# Substitutions in a minibinder against a DUF2922 domain-containing protein

Target, a DUF2922 domain-containing protein: METLRYTYLYEVISTGEKSEFSQMATSKEEAAALIVARIADLEFTGEEDIKLGDLIAISKQVGDNYVACEGCAS

Starting binder: SPFQRGYRVAKELIQEGNMSAEAAASQFREKGERFVDRELEELKEENRRNEERLREIEEQRERNLREIDELVEELRRLALQ

Here is the predicted structure of the unmutated complex.
């Protein structure tokens, strides 16, 4: 299994604030779970307050950079 | 503590290079202060509800005491017969 960088949109339900968050993971499902947990902690709220949106990018690390990963299955 | 959990994630993001220390500190303060204010408001509402319940209990006590007084007066009237 390959570790890739998954970027998701999200919204904090209680405040309506929207942003994006990236996470290194071995699957989009693992990334989604990690992102929700980390955002909830950063926001001092529960995971139920985090609405995860679209997966907008998958990339892999090449040197010090991230390159779009076309054809990567999520 | 929620502050320690939030701090740990913020520190991880800094170490990963995914957030500047300045941004992490600023967001931690903003979100933390908002959380503290939210907790305070919840406690104030709980206290208001508790005060209302106590007032209701006191009113019931007063009703009960008035009923006792009425029945005592009735007994006194019977004693005069």
């Amino acid at each position: 299994m390959e570790t890739l960088r998954y970027t998701y949109l999200y919204e904090v339900i209680s405040t309506g604030e929207k942003s994006e968050f990236s996470q290194m993971a071995t699957s989009k499902e693992e990334a989604a779970a990690l992102i929700v947990a980390r955002i909830a902690d950063l926001e001092f709220t529960g995971e139920e307050d985090i609405k995860l949106g679209d997966l907008i990018a998958i990339s892999k690390q090449v040197g010090d950079n991230y390159v779009a990963c076309e054809g990567c299955a999520s | 503590s929620p502050f320690q959990r939030g701090y740990r994630v913020a520190k991880e993001l800094i170490q990963e290079g995914n957030m500047s220390a300045e941004a992490a500190a600023s967001q931690f303060r903003e979100k933390g202060e908002r959380f503290v204010d939210r907790e305070l408001e919840e406690l104030k509402e709980e206290n208001r509800r508790n005060e209302e319940r106590l007032r209701e209990i006191e009113e019931q006590r007063e009703r009960n005491l008035r009923e006792i007084d009425e029945l005592v007066e009735e007994l006194r009237r019977l004693a005069l017969q």

All structures and effects described here are computed predictions, not measurements.

## Around target F44, F21 and D41

What do F3Y and K31H do to the starting binder?

Prediction: Affinity is predicted to decrease. Binder F3 and K31 both rest against target F44, and K31 forms salt bridges with target E17 and E43. Histidine is shorter and mostly neutral, so it probably suits those acids poorly, though the hydroxyl added by F3Y may also matter. The mutant's pose is too uncertain to tell.

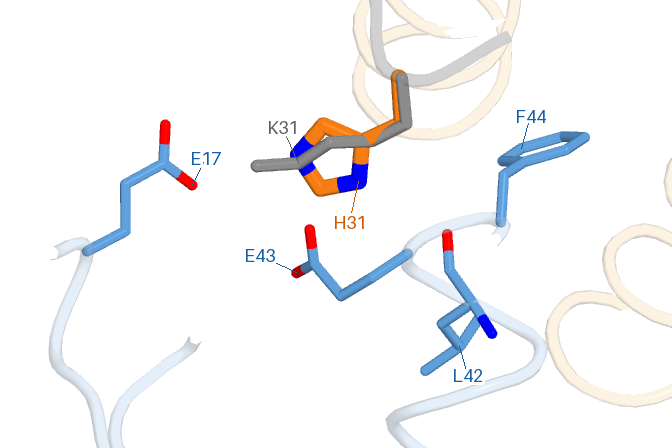
K31H near target E17, E43 and F44, with the old side chain gray, the new one orange and target residues blue. The close-ups each come from a single predicted structure, whose polar contacts are dashed; only those that persist from model to model count as bonds in the text.

How does the binder respond to N18Q with A79G?

Prediction: Predicted affinity increases, and this mutant becomes the parent sequence. In a binder loop, N18 hydrogen-bonds to target R5, whereas the longer Q18 brushes target F21 and S22. Position 79, in helix 3, has no lasting target contact either way. The light new contacts do not clearly explain the gain, and neither substitution is tested alone.

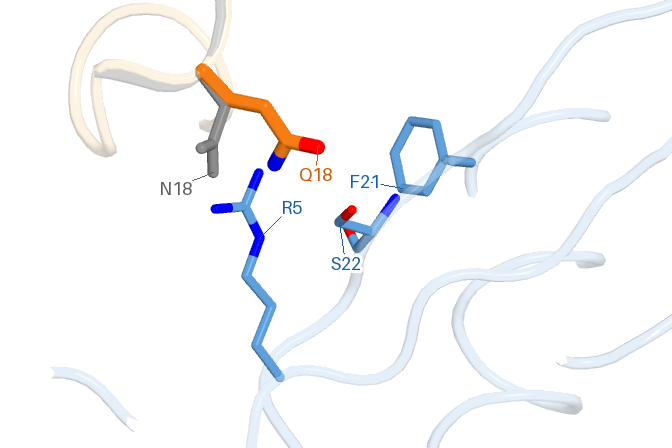
N18Q with target R5, F21 and S22.

What follows from R5V and F28Y?

Prediction: The pair decreases predicted affinity. In binder helix 1, V5 still touches target D41 but cannot form arginine's salt bridge. In helix 2, Y28 lies against target F44 as phenylalanine does. The lost charge pair is the likelier cause, although the new hydroxyl could contribute.

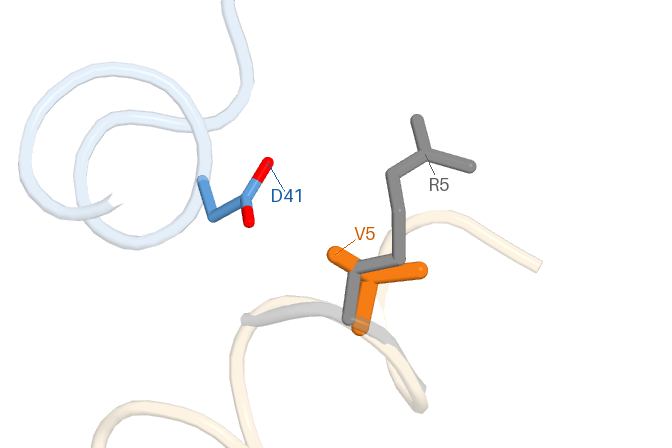
R5V beside target D41.

How does a mutant with Q18T and K31M fare?

Prediction: Predicted affinity decreases sharply. Binder Q18 makes only light contacts, but K31 pairs with target E17 and E43. Methionine resembles lysine's hydrocarbon stem without its charge, so, as with histidine, those salt bridges are presumably forfeited. No reliable pose emerges, and Q18T may share responsibility.

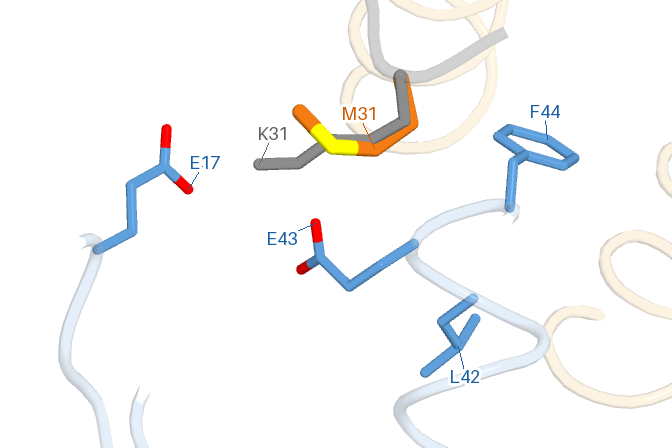
K31M with target E17, L42, E43 and F44.

## The binder's helices and connecting loop

What is the effect of D37E in helix 2?

Prediction: Predicted affinity stays about the same, so the parent sequence is kept. The substitution lengthens the side chain while preserving its charge, and neither acid makes steady contact with the target.

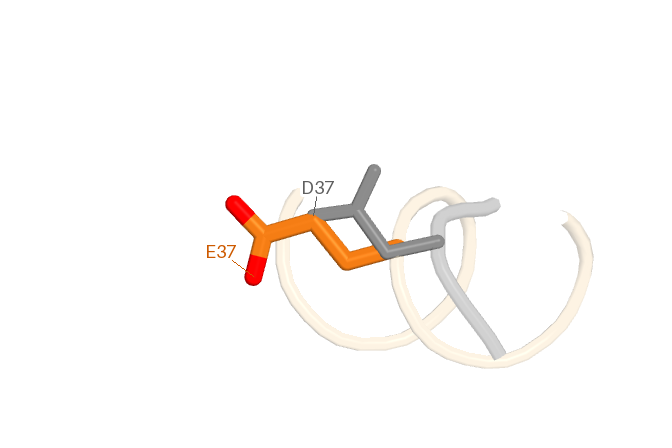
D37E, with no target residue near enough to draw.

What about Q4R in helix 1?

Prediction: There is little change in predicted affinity, and Q4 stays. Although binder position 4 sits between the contacting residues F3 and R5, neither glutamine nor arginine engages the target consistently, so the added charge seems to find no partner.

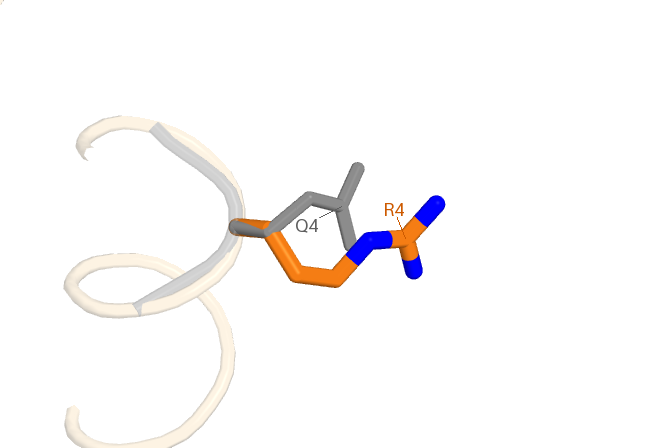
Q4R, with no target residue in drawing range.

What happens with R49G, in the loop before helix 3?

Prediction: Predicted affinity increases greatly, making this mutant the parent sequence. Neither arginine nor glycine has a stable target contact here, so contacts do not explain the result. Glycine allows backbone angles that other residues disfavor and might help the binder's loop turn, but that is conjecture.

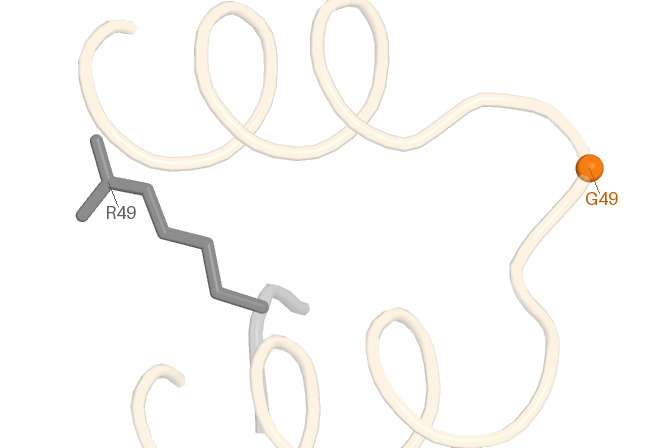
R49G, with the old binder overlaid on the new pose and no target residue close enough to draw.

How does E59R in helix 3 compare?

Prediction: It leaves predicted affinity essentially unchanged and is not carried forward. Binder position 59 has no persistent target contact before or after, which probably explains why even a charge reversal is tolerated.

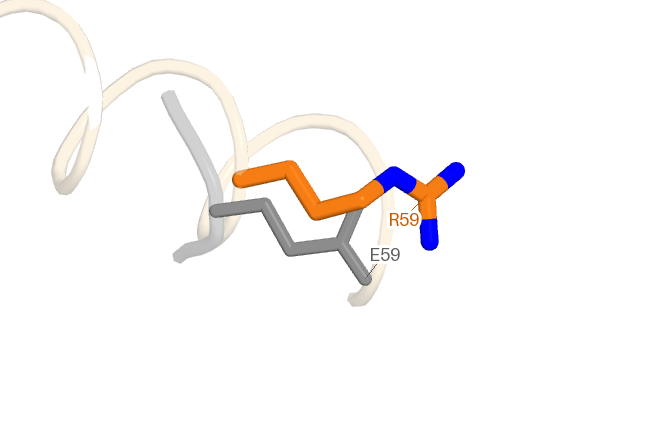
E59R, with no target residue near enough to show.

## Helix 1 along target R38, D41 and F44

What do R8M and E12Q do together?

Prediction: They decrease predicted affinity. Binder E12 forms a salt bridge with target R38, while the neutral Q12 offers only a hydrogen bond. Binder R8 grazes target D41, and M8 loses that touch. Each substitution removes a charge near an opposite one, so both may contribute.

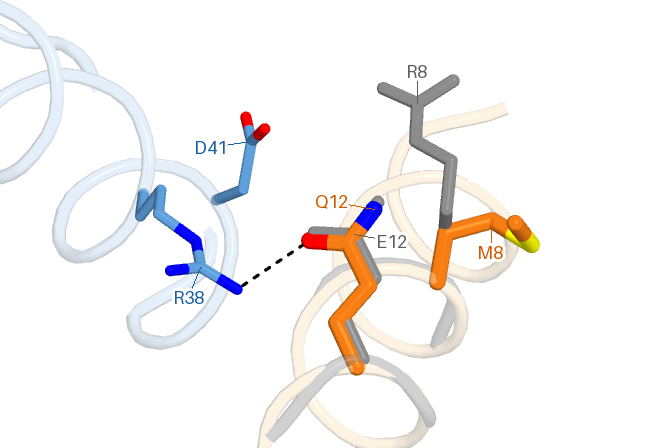
E12Q and R8M with target R38 and D41.

How does the combination of F3D and R8H fare?

Prediction: Predicted affinity decreases. Binder D3 still meets target F44, but a small, charged carboxylate is probably a poorer partner for that nonpolar ring than phenylalanine. Binder H8 also gives up arginine's light contact with target D41, so the two effects cannot be separated.

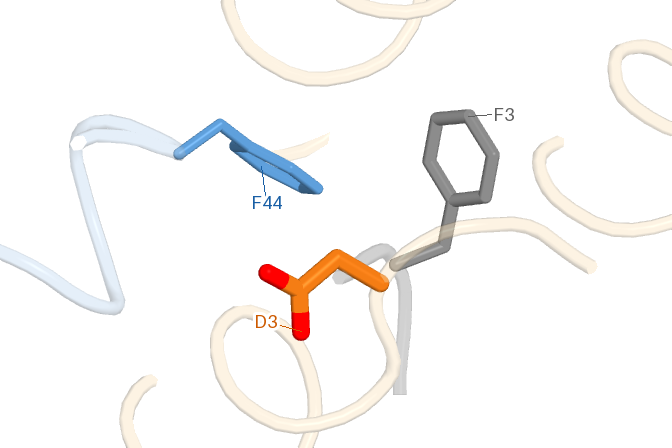
F3D beside target F44.

What results from R5Q and E16T?

Prediction: The result is a large decrease in predicted affinity. Binder Q5 stays against target D41 without the salt bridge. Binder T16 loses glutamate's salt bridge to target R38 and only skims target R5 and Y66. Polar but neutral side chains appear to be inadequate replacements for these charges, at least together.

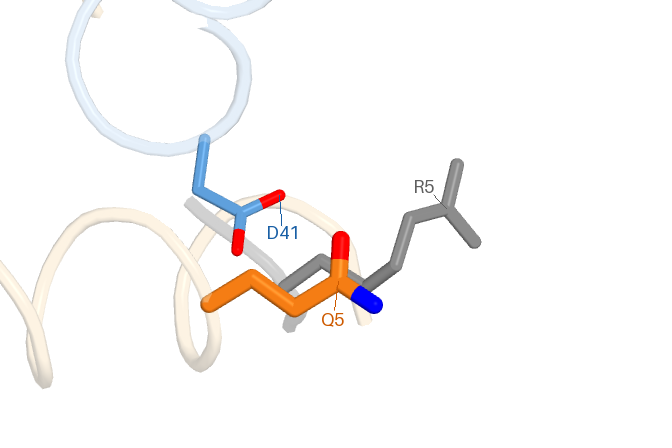
R5Q beside target D41.

What if the substitutions are F3I and R5A?

Prediction: Predicted affinity decreases steeply. Binder I3 makes only glancing contact with target F44, suggesting that a branched side chain covers the ring less well than an aromatic one. Binder A5, like valine and glutamine before it, touches target D41 but lacks the salt bridge. Either loss could matter.

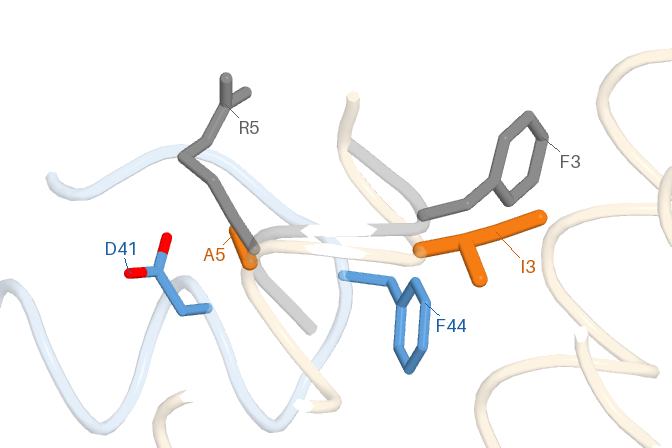
R5A and F3I with target D41 and F44.

## Around target F21 and R38

How do E12R and L13H affect the parent sequence?

Prediction: They decrease predicted affinity markedly. Binder R12 puts a positive charge against target R38, likely replacing attraction with repulsion, and binder E16 loses its own salt bridge to that arginine. Binder H13 keeps leucine's contact with target F21 but is more polar. Elsewhere, binder V9 leaves target D41 and gains F21, while binder K31 gains target L42, suggesting a shifted fit.

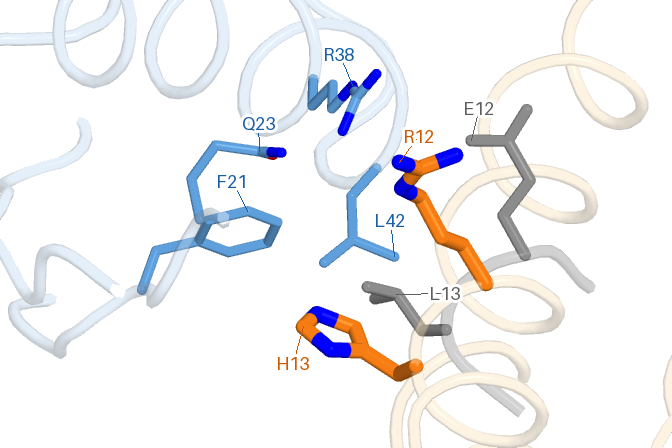
L13H and E12R with target F21, Q23, R38 and L42.

What comes of P2Q with L13F?

Prediction: A large decrease in predicted affinity follows. Binder Q2 sits more fully against target F44 than proline does. Binder F13 keeps leucine's contact with target F21 and adds target R38, I39 and L42, while binder Q18 settles against F21. These added contacts do not explain the decline. The larger ring may crowd the site, or losing proline may alter the start of helix 1.

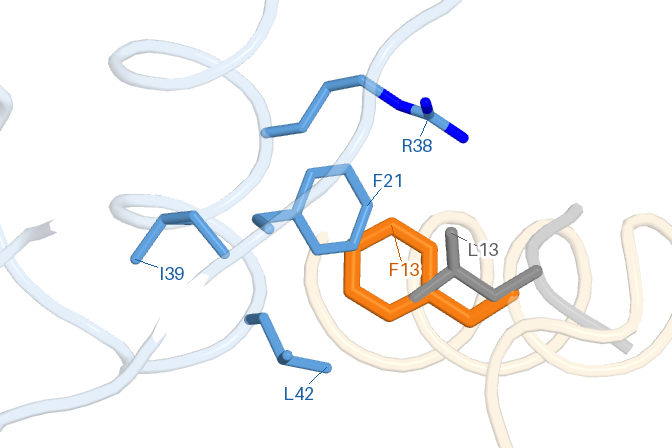
L13F among target F21, R38, I39 and L42.

What is the effect of R8Y and E16D?

Prediction: Predicted affinity decreases substantially. Binder D16 keeps the negative charge but loses the salt bridge to target R38, probably because aspartate is a carbon shorter than glutamate. Binder Y8 also loses the faint contact with target D41, so the cost cannot be assigned to E16D alone.

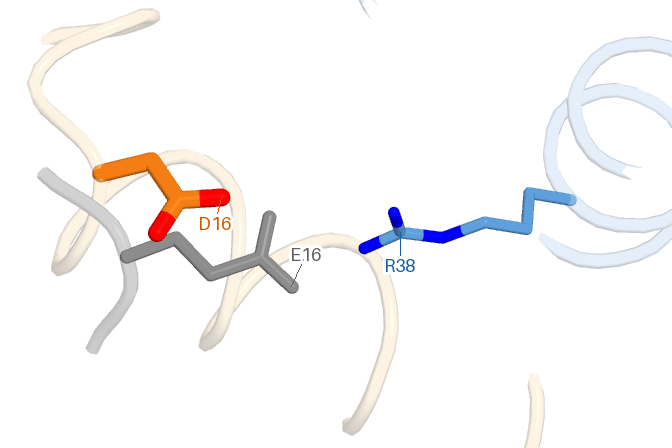
E16D near target R38.

How does L13H fare alongside E16L?

Prediction: This mutant shows a strong decrease in predicted affinity. Binder L16 cannot form the salt bridge to target R38 and merely grazes target M24 and Y66. Binder H13 still touches target F21, and binder Q18 gains target R5. Binder V9 again trades target D41 for F21, hinting that L13H, common to both mutants, shifts helix 1.

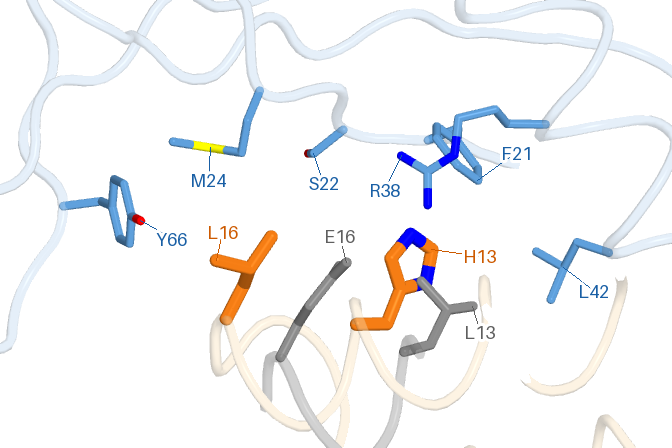
L13H and E16L with target F21, R38, L42 and Y66.

## The whole interface

The best design carries N18Q, A79G and R49G. Its predicted affinity is far above that of the starting binder, and its interface is modelled with confidence.

Final binder: SPFQRGYRVAKELIQEGQMSAEAAASQFREKGERFVDRELEELKEENRGNEERLREIEEQRERNLREIDELVEELRRLGLQ

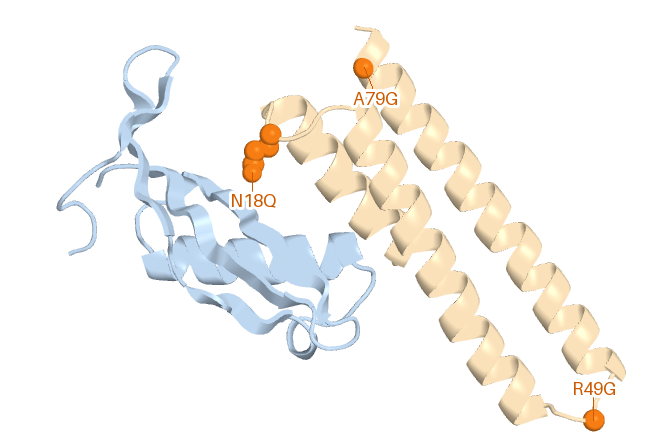
The final complex, with the target pale blue, the binder pale orange and side chains that differ from the start as orange spheres.

The predictions favor a binder that matches this target's charges and covers its exposed nonpolar residues. The evidence at the interface comes from paired substitutions, so preferences at single positions are inferences.

Target R38 favors glutamates at binder positions 12 and 16, with both charge and reach apparently mattering. Target D41 favors arginine at binder position 5, possibly helped by another at 8. Target E17 and E43 favor lysine at binder position 31, with binder R34 also pairing with E17.

Target F44 is covered by binder F3, F28 and F35, along with the stem of K31. Moderately sized hydrophobic residues fill the rest, with binder V9 against target R38, D41 and L42, and binder L13 against target F21. In the final model, binder Q18 hydrogen-bonds to the backbone of target S22. Away from the interface, glycine is favored at binder position 49, while positions 4, 37 and 59 tolerate the substitutions tried.

The predictions argue against neutralizing the salt bridges, shortening binder E16, placing a positive charge beside target R38, replacing the ring of binder F3, or putting a bulkier or more polar residue at binder position 13.